The target is the antitoxin HicB from Rhodanobacteraceae.

Target sequence: MSTHRCDRYTELGPYIAWLNKINDGEYTIVVQIADHLPECADLPFETEEQALLAADVFAHQLQQSVRGAAVGQAGL

Starting antibody Fv, numbered sequentially along each chain: VH: EVQLVQSGAEVKKPGSSVKVSCKASGGPFLIYSTSWVRQAPGQGLEWMGVIDNFLGTTDYAQKFQGRVTITADESTSTAYMELSSLRSEDTAVYYCARSQMYSTGLVLYYWGQGTLVTVSS VL: NFMLTQPHSVSESPGKTVTISCTRSSGSIGSNSVQWYQQRPGSAPTTVIYRNNYRPSGVPDRFSGSIDSSSNSASLTISGLKTEDEADYYCQSYDSSLKTVVFGGGTKLTVL

A model of the two together, with the target as the first chain:
């Protein structure tokens, strides 16, 4: 098992992906945006590439959720 | 902890349609697939189909092609299965399952509690 | 397309070991991964083995999966049988050409 930090971007900004290799063909991810708690994917992916693509989708979804909440509360 | 919570039991007449919901809590919804599996009373498991929650692409078992529609709603983290032209033999418990496609096939990881659909004439 | 055949029932005493077979009717068992699901009476299925021999978190290591190319079958082995292991067990694989999931017919495990 090994853990690797990947500094990545979505169209909404930077985020960190923590890539965990559990076994050959088994990768898990943890996604961290800005000042928010890290979020785990609950199922493994087959390749590092698939895991990082899923991390981008997950991060973008989290970033959208944060932007929507901030706009709603602050009227921005 | 991932939970899949399905809508409540339904009683339907032959010829009608049913739409069962499957709401995911915990973990990211969009990066996985949702499968639907049914089980008639006293019988085994029967796969109906799967949706890629992000792409919206579906695969259906041949038996249900033309009668089943599976959809996913990102905003509510909910997948749906609609079965039309119901018959008495469609009486079953319907399960959703959080799934992942691998190069060697589809794996069903977490299961909803099941939804009993009774079709009575 | 192919079928997966399981024995209808198996039984064994607490503390012993049981093996449940899952035989593929056409094509190689090794072409697609095999999953195993446990279903206790009145409950939803739970996944006990995926991708032939991996256990999800929380599944005891007395559950193991294997593949035998010579008999074209997969096996679920449960050692140290407990009464709570009494359940129906389903194997599952995938038909890549039809893009469809295939379940075995299920095996009722009775713990005497």
């Amino acid at each position: 098992m090994s853990t690797h930090r990947c500094d990545r971007y979505t169209e909404l900004g930077p985020y960190i992906a923590w890539l965990n290799k559990i076994n050959d063909g088994e990768y898990t991810i943890v996604v961290q945006i800005a000042d928010h708690l890290p979020e785990c994917a609950d199922l493994p992916f087959e390749t590092e590439e698939q895991a990082l693509l899923a991390a981008d989708v997950f991060a973008h979804q989290l970033q959208q959720s944060v932007r929507g909440a901030a706009v709603g509360q602050a009227g921005l | 902890e991932v939970q899949l919570v399905q809508s409540g039991a339904e009683v339907k007449k032959p010829g009608s349609s049913v739409k069962v919901s499957c709401k995911a809590s915990g973990g990211p919804f969009l990066i996985y697939s949702t499968s639907w599996v049914r089980q008639a009373p006293g019988q085994g498991l029967e796969w109906m189909g799967v949706i890629d929650n992000f792409l919206g692409t579906t695969d259906y078992a041949q038996k249900f092609q033309g009668r089943v529609t599976i959809t996913a709603d990102e905003s509510t983290s909910t997948a749906y299965m609609e079965l039309s032209s119901l018959r008495s033999e469609d009486t079953a418990v319907y399960y959703c399952a959080r799934s992942q496609m691998y190069s060697t096939g589809l794996v069903l990881y977490y299961w909803g509690q099941g939804t009993l659909v009774t079709v009575s004439s | 397309n192919f079928m997966l055949t399981q024995p209808h029932s198996v039984s064994e005493s607490p503390g012993k070991t049981v093996t449940i077979s899952c035989t593929r009717s056409s094509g190689s068992i090794g072409s697609n991964s095999v999953q195993w699901y446990q279903q206790r009476p009145g409950s939803a299925p739970t996944t006990v083995i995926y991708r032939n021999n991996y256990r999800p978190s929380g599944v005891p290591d007395r559950f193991s999966g294997s593949i035998d190319s010579s008999s074209n079958s997969a096996s679920l082995t449960i050692s140290g049988l407990k009464t709570e292991d009494e359940a129906d067990y389903y194997c599952q694989s995938y038909d890549s050409s039809l893009k469809t999931v295939v379940f075995g017919g299920g095996t009722k495990l009775t713990v005497l």

Every structure and outcome here is computed, and none has been confirmed by experiment.

## Variant 1: heavy-chain Y102K and Y109I

With heavy-chain Y102K and Y109I, the binder is predicted to hold the target more loosely than its parent, the starting design. In the parent's CDR-H3, Y102 hydrogen-bonds to the backbone of target P44 and lies against E46, while Y109 covers target L43 and P44. The variant has no reliable pose. Losing broad aromatic surfaces is a plausible cause, but the replacements can't be judged separately.

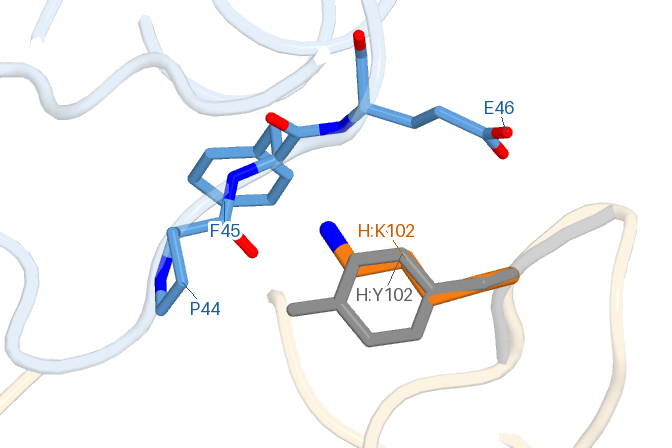
Heavy-chain Y102K overlaid on the parent's pose, with the old side chain gray, the new one orange, and target P44, F45 and E46 blue. Only one of the repeated predictions is pictured each time, with dashes for its possible hydrogen bonds; some don't hold up in repeat predictions, and the text doesn't count them.

## Variant 2: heavy-chain P28I

Were the binder to take on heavy-chain P28I, the expected result would be essentially unchanged binding. Isoleucine at this CDR-H1 position meets target A41 and F58, as proline does. Elsewhere, light-chain Y54 picks up target E26, while heavy-chain Y32 loses its hydrogen bond to the target D42 side chain and heavy-chain Y109 leaves target P44. The parent stays.

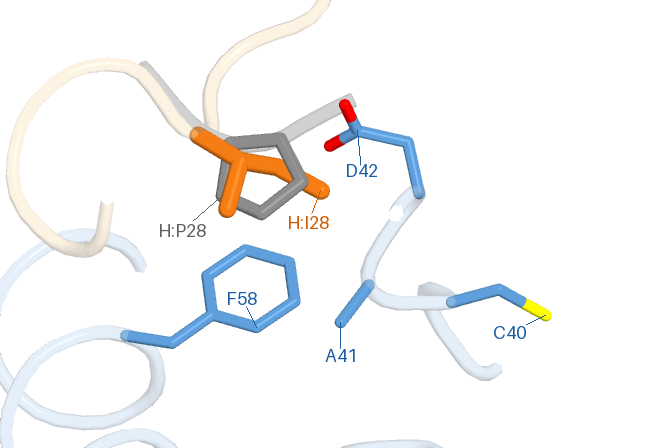
Heavy-chain P28I beside target A41, D42 and F58.

## Variant 3: heavy-chain F54Y and S103T

Against the target, the form with heavy-chain F54Y and S103T is predicted to perform far worse than the parent. F54 in CDR-H2 normally rests on target V57, and S103 in CDR-H3 hydrogen-bonds to target E46 through both backbone and side chain. The additions are only a hydroxyl and a methyl, yet no dependable pose emerges to show which matters.

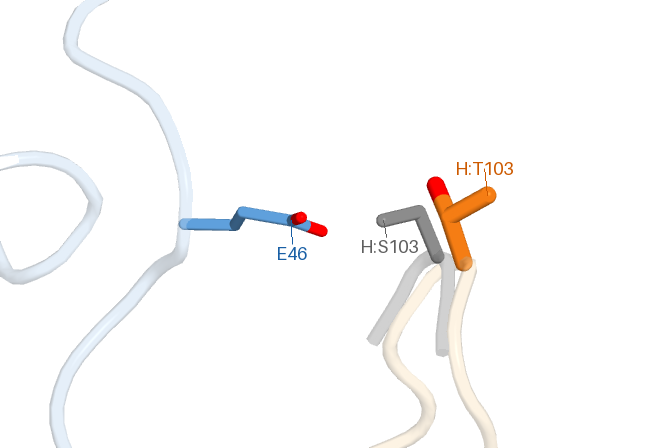
Heavy-chain S103T overlaid on the parent's pose, next to target E46.

## Variant 4: heavy-chain Y32L

What heavy-chain Y32L does, basically, is reduce predicted binding. This CDR-H1 tyrosine hydrogen-bonds to the target backbone at D42 and L43 and to the D42 side chain, and it sits against D42, L43 and F45. The variant's placement is uncertain, but leucine has neither the hydroxyl nor the reach, so it probably can't do this mixed polar and hydrophobic job.

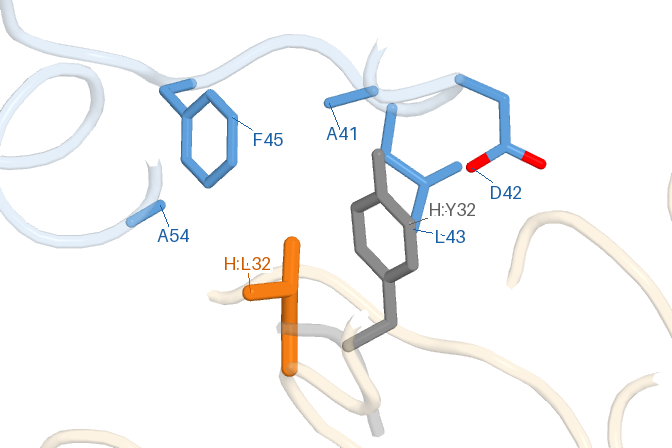
Heavy-chain Y32L among target D42, L43 and F45.

## Variant 5: light-chain R51T

Modelling light-chain R51T suggests poorer binding to the target. In the parent, this CDR-L2 arginine hydrogen-bonds to the backbone of target G25. Threonine is likely too short to make that link, though there is no trustworthy pose to check.

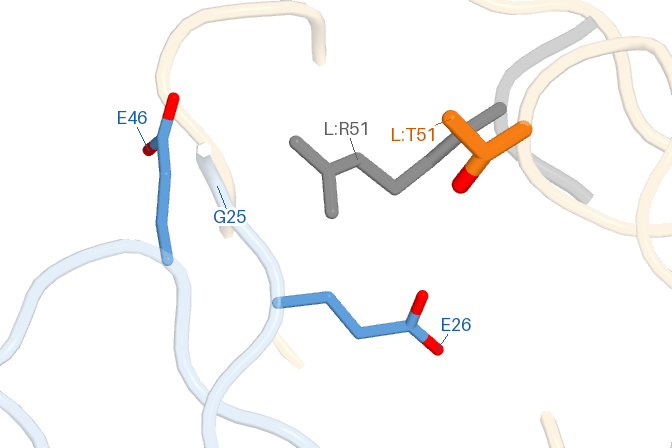
Light-chain R51T near target G25, E26 and E46.

## Variant 6: heavy-chain P28L and F54M

As for heavy-chain P28L plus F54M, this variant is predicted to bind about as well as the parent. L28 keeps target A41 and F58 and adds D42, whereas M54 only grazes target V57, where phenylalanine made proper contact. Light-chain Y50 also stops resting against target E26. The gains and losses may cancel, or may all be minor. Neither replacement is kept.

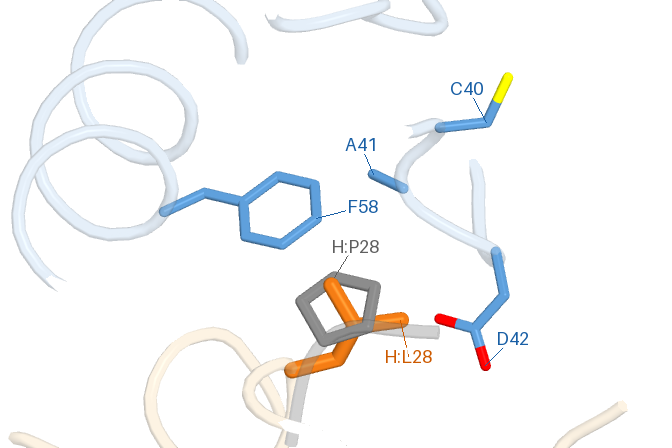
Heavy-chain P28L with target A41, D42 and F58.

## Variant 7: light-chain Y54R

Give the binder light-chain Y54R, and the predicted result is a large improvement in binding. The CDR-L2 tyrosine only skims target N23, D24 and E26. Arginine hydrogen-bonds to the D24 backbone, lies along E26 and forms a salt bridge with it. A long, positively charged donor seems a much better match for this acidic patch than a neutral ring. This variant becomes the parent.

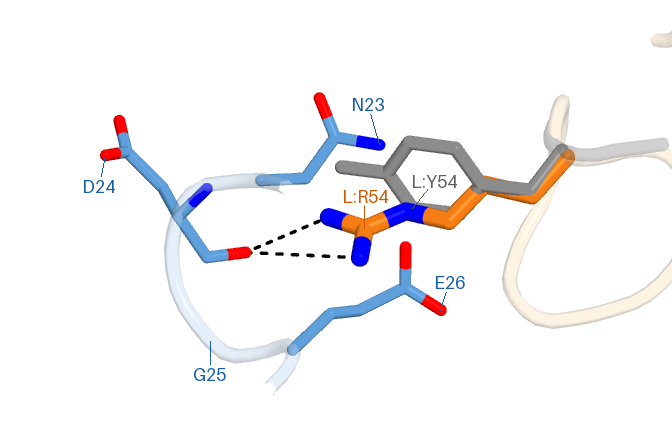
Light-chain Y54R facing target N23, D24, G25 and E26.

## Variant 8: heavy-chain Q100L and Y109F

The form with heavy-chain Q100L and Y109F performs better than the parent in the prediction. In CDR-H3, L100 gives up glutamine's hydrogen bond to the target P44 backbone but stays on F45. F109 covers target L43 and P44 as tyrosine did, and light-chain Y50 now reaches P44 too.

The target's L43, P44 and F45 are all nonpolar, so burying fewer polar groups against them may be the benefit. Neither replacement can take the credit alone, and both are carried forward alongside light-chain Y54R.

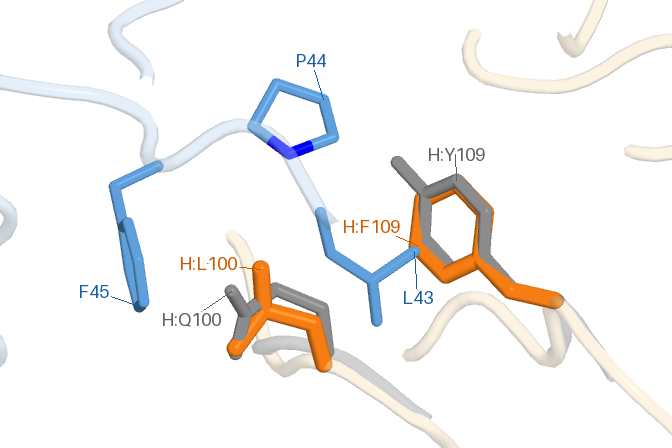
Heavy-chain Q100L and Y109F by target L43, P44 and F45.

## Variant 9: heavy-chain F109L

What heavy-chain F109L does is sharply reduce computed binding. The parent's ring lies over target L43 and P44, and with leucine the complex can't be placed reliably. Tyrosine and phenylalanine both serve here, while leucine and isoleucine (the latter paired, in variant 1) go with losses. The position therefore seems to need a flat aromatic face as well as hydrophobicity.

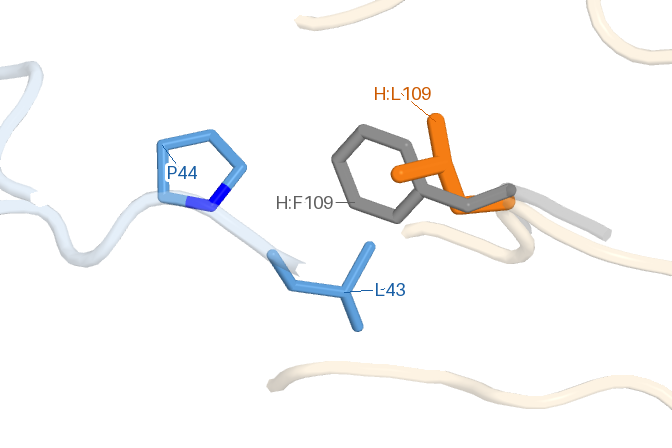
Heavy-chain F109L beside target L43 and P44.

## Variant 10: heavy-chain P28M and S103Y

The prediction for heavy-chain P28M with S103Y suggests much poorer binding. M28 retains target A41 and F58 and extends to E39 and C40. Y103 keeps its backbone hydrogen bond to target E46 but loses the one from serine's hydroxyl. Heavy-chain Y32 also comes off target F45, and light-chain Y50 loses its packing against target E26. The missing bond and added bulk are reasonable suspects, but either replacement could be responsible.

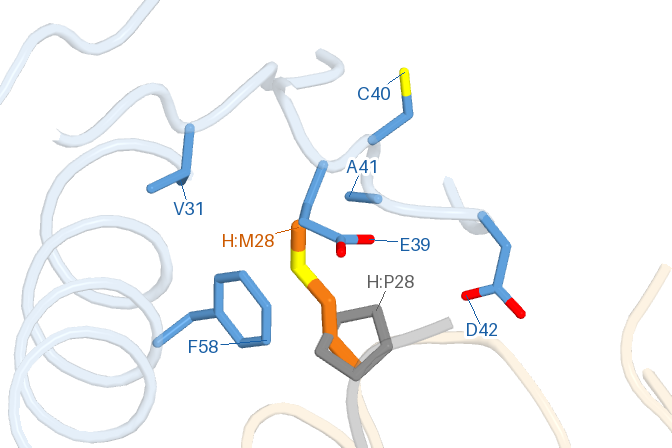
Heavy-chain P28M among target E39, C40, A41 and F58.

## Variant 11: heavy-chain F54M and light-chain R51L

With heavy-chain F54M and light-chain R51L, the binder is expected to bind more loosely. In the current parent, R51 forms salt bridges with target E26 and E46 besides its bond to the G25 backbone. Leucine loses these and simply leans on E26. M54 again hardly reaches target V57. Meanwhile, light-chain R54 gains target N23 and heavy-chain I31 loses target F58. Since F54M was part of a neutral pair in variant 6, the lost arginine is the likelier cause.

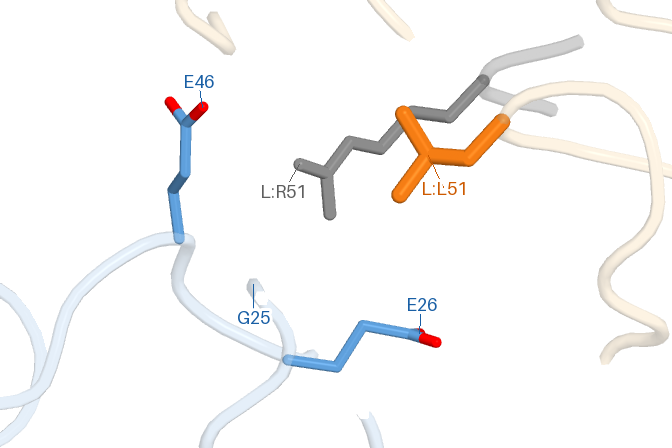
Light-chain R51L with target G25, E26 and E46.

## Variant 12: heavy-chain P28I

Were the current parent to take on heavy-chain P28I, the modelled result would be a loss of binding. Proline contacts target A41 and F58, but this time isoleucine keeps only F58. The same replacement was neutral in variant 2, where it kept both, so tolerance in one parent need not carry over to another.

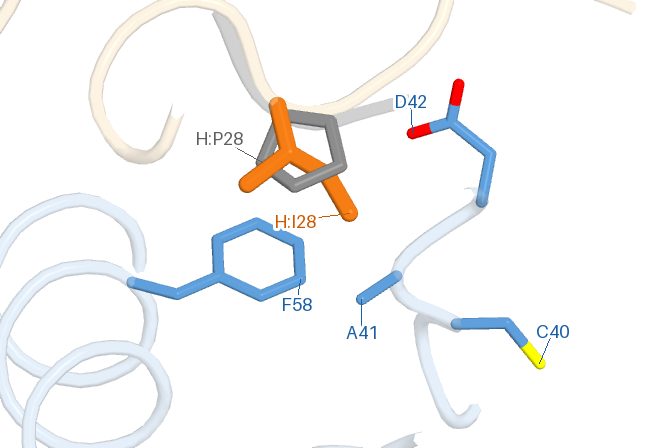
Heavy-chain P28I near target C40, A41, D42 and F58.

## Variant 13: heavy-chain F54Y and S103T

Against the target, the heavy-chain F54Y and S103T form is computed to perform far worse than the current parent. As in variant 3, the replacements alter the residues touching target V57 and E46, and no credible pose results. The improvements elsewhere don't rescue this pair, and the contacts can't tell us why.

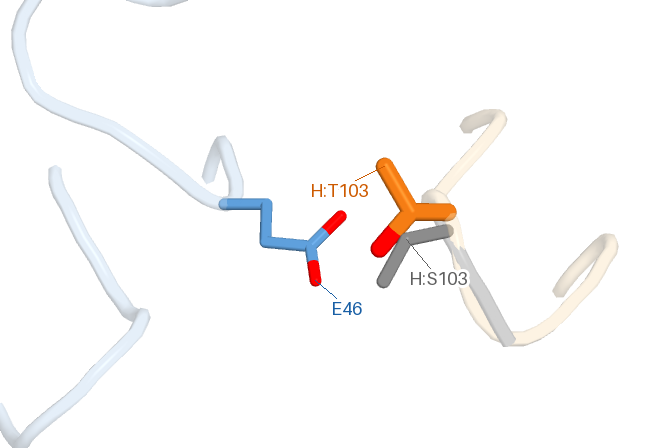
Heavy-chain S103T superimposed on the parent's pose, with target E46.

## Variant 14: heavy-chain G27P and I31R

What heavy-chain G27P and I31R do together is cut predicted binding severely. In the parent's CDR-H1, G27 just brushes target D42, while I31 nestles against target F45, A54, V57 and F58. The variant has no settled pose. Arginine would bring a charge into a hydrophobic patch, and proline could distort the loop by restricting its backbone, so either or both may be at fault.

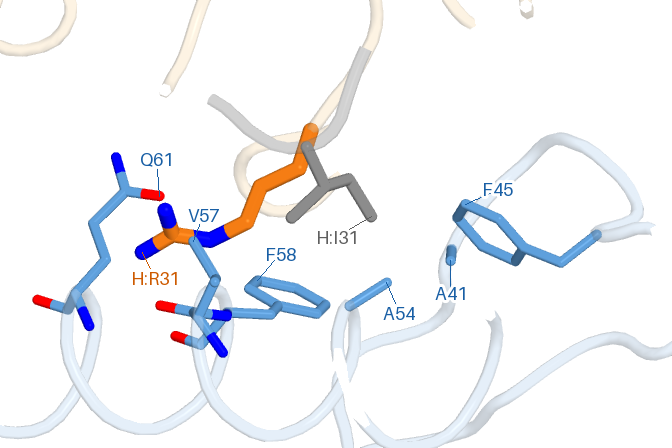
Heavy-chain I31R overlaid on the parent's pose, among target F45, A54, V57 and F58.

## Variant 15: heavy-chain S103T and light-chain N52D

Modelling heavy-chain S103T with light-chain N52D suggests poorer binding. T103 preserves serine's hydrogen bonds to target E46 and adds packing against it. Position 52 in CDR-L2 has no consistent target contact before or after, so the local contacts don't explain the drop. Further off, packing is lost between heavy-chain Y32 and target F45, and between light-chain Y50 and target E26. A subtle shift in the pose, or a new negative charge near an acidic surface, could contribute.

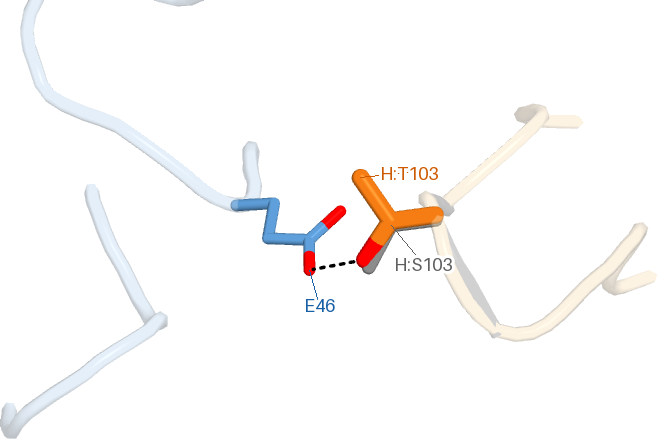
Heavy-chain S103T beside target E46.

## Variant 16: light-chain R51Q

With light-chain R51Q, the binder is predicted to hold the target far more loosely. Glutamine makes no lasting target contact, so the bond to the target G25 backbone and the salt bridges with E26 and E46 all go. Heavy-chain Y32 loses target F45 as well. Taken with the threonine and leucine variants, this points to a need for arginine's charge and reach.

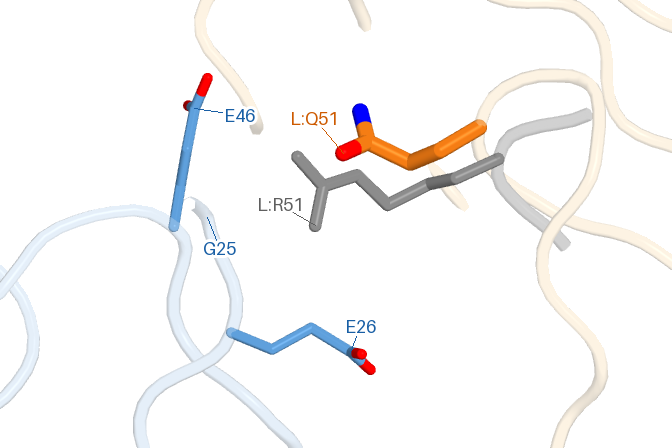
Light-chain R51Q near target G25, E26 and E46.

## What the predictions favor

The best design is variant 8, which carries light-chain Y54R and heavy-chain Q100L and Y109F. It is predicted to bind far better than the starting design, and its interface is modelled with confidence.

Final sequence: VH: EVQLVQSGAEVKKPGSSVKVSCKASGGPFLIYSTSWVRQAPGQGLEWMGVIDNFLGTTDYAQKFQGRVTITADESTSTAYMELSSLRSEDTAVYYCARSLMYSTGLVLFYWGQGTLVTVSS VL: NFMLTQPHSVSESPGKTVTISCTRSSGSIGSNSVQWYQQRPGSAPTTVIYRNNRRPSGVPDRFSGSIDSSSNSASLTISGLKTEDEADYYCQSYDSSLKTVVFGGGTKLTVL

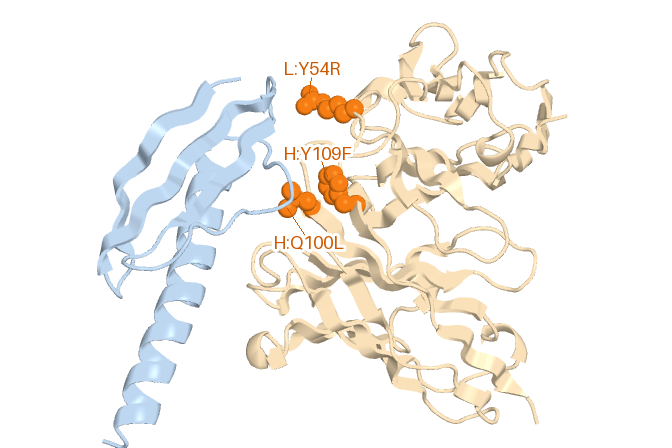
The final complex, with the target pale blue, the binder pale orange and the side chains that differ from the start as orange spheres.

On the light chain, the predictions favor long, positive side chains facing the target's acidic residues. R54 engages target D24 and E26 and gives the clearest gain, while R51 links target G25, E26 and E46, with light-chain Y50 alongside.

On the heavy chain, they favor nonpolar cover for target L43, P44 and F45: an aromatic ring at 109, supported by L100 and Y110. Heavy-chain P28, L30, I31 and F54 extend that cover onto the target helix around V57 and F58. The polar anchors are heavy-chain Y32 and R98 at target D42, Y102 at the target P44 backbone, and the small S103 at target E46.

The replacements to avoid are those that remove the charge at light-chain 51 or the ring at heavy-chain 32 or 109. Replacing heavy-chain P28 brings no predicted gain in any variant tried. Larger residues at heavy-chain 103 and positive charges at heavy-chain 31 or 102 also look unfavorable, though that evidence comes only from paired replacements.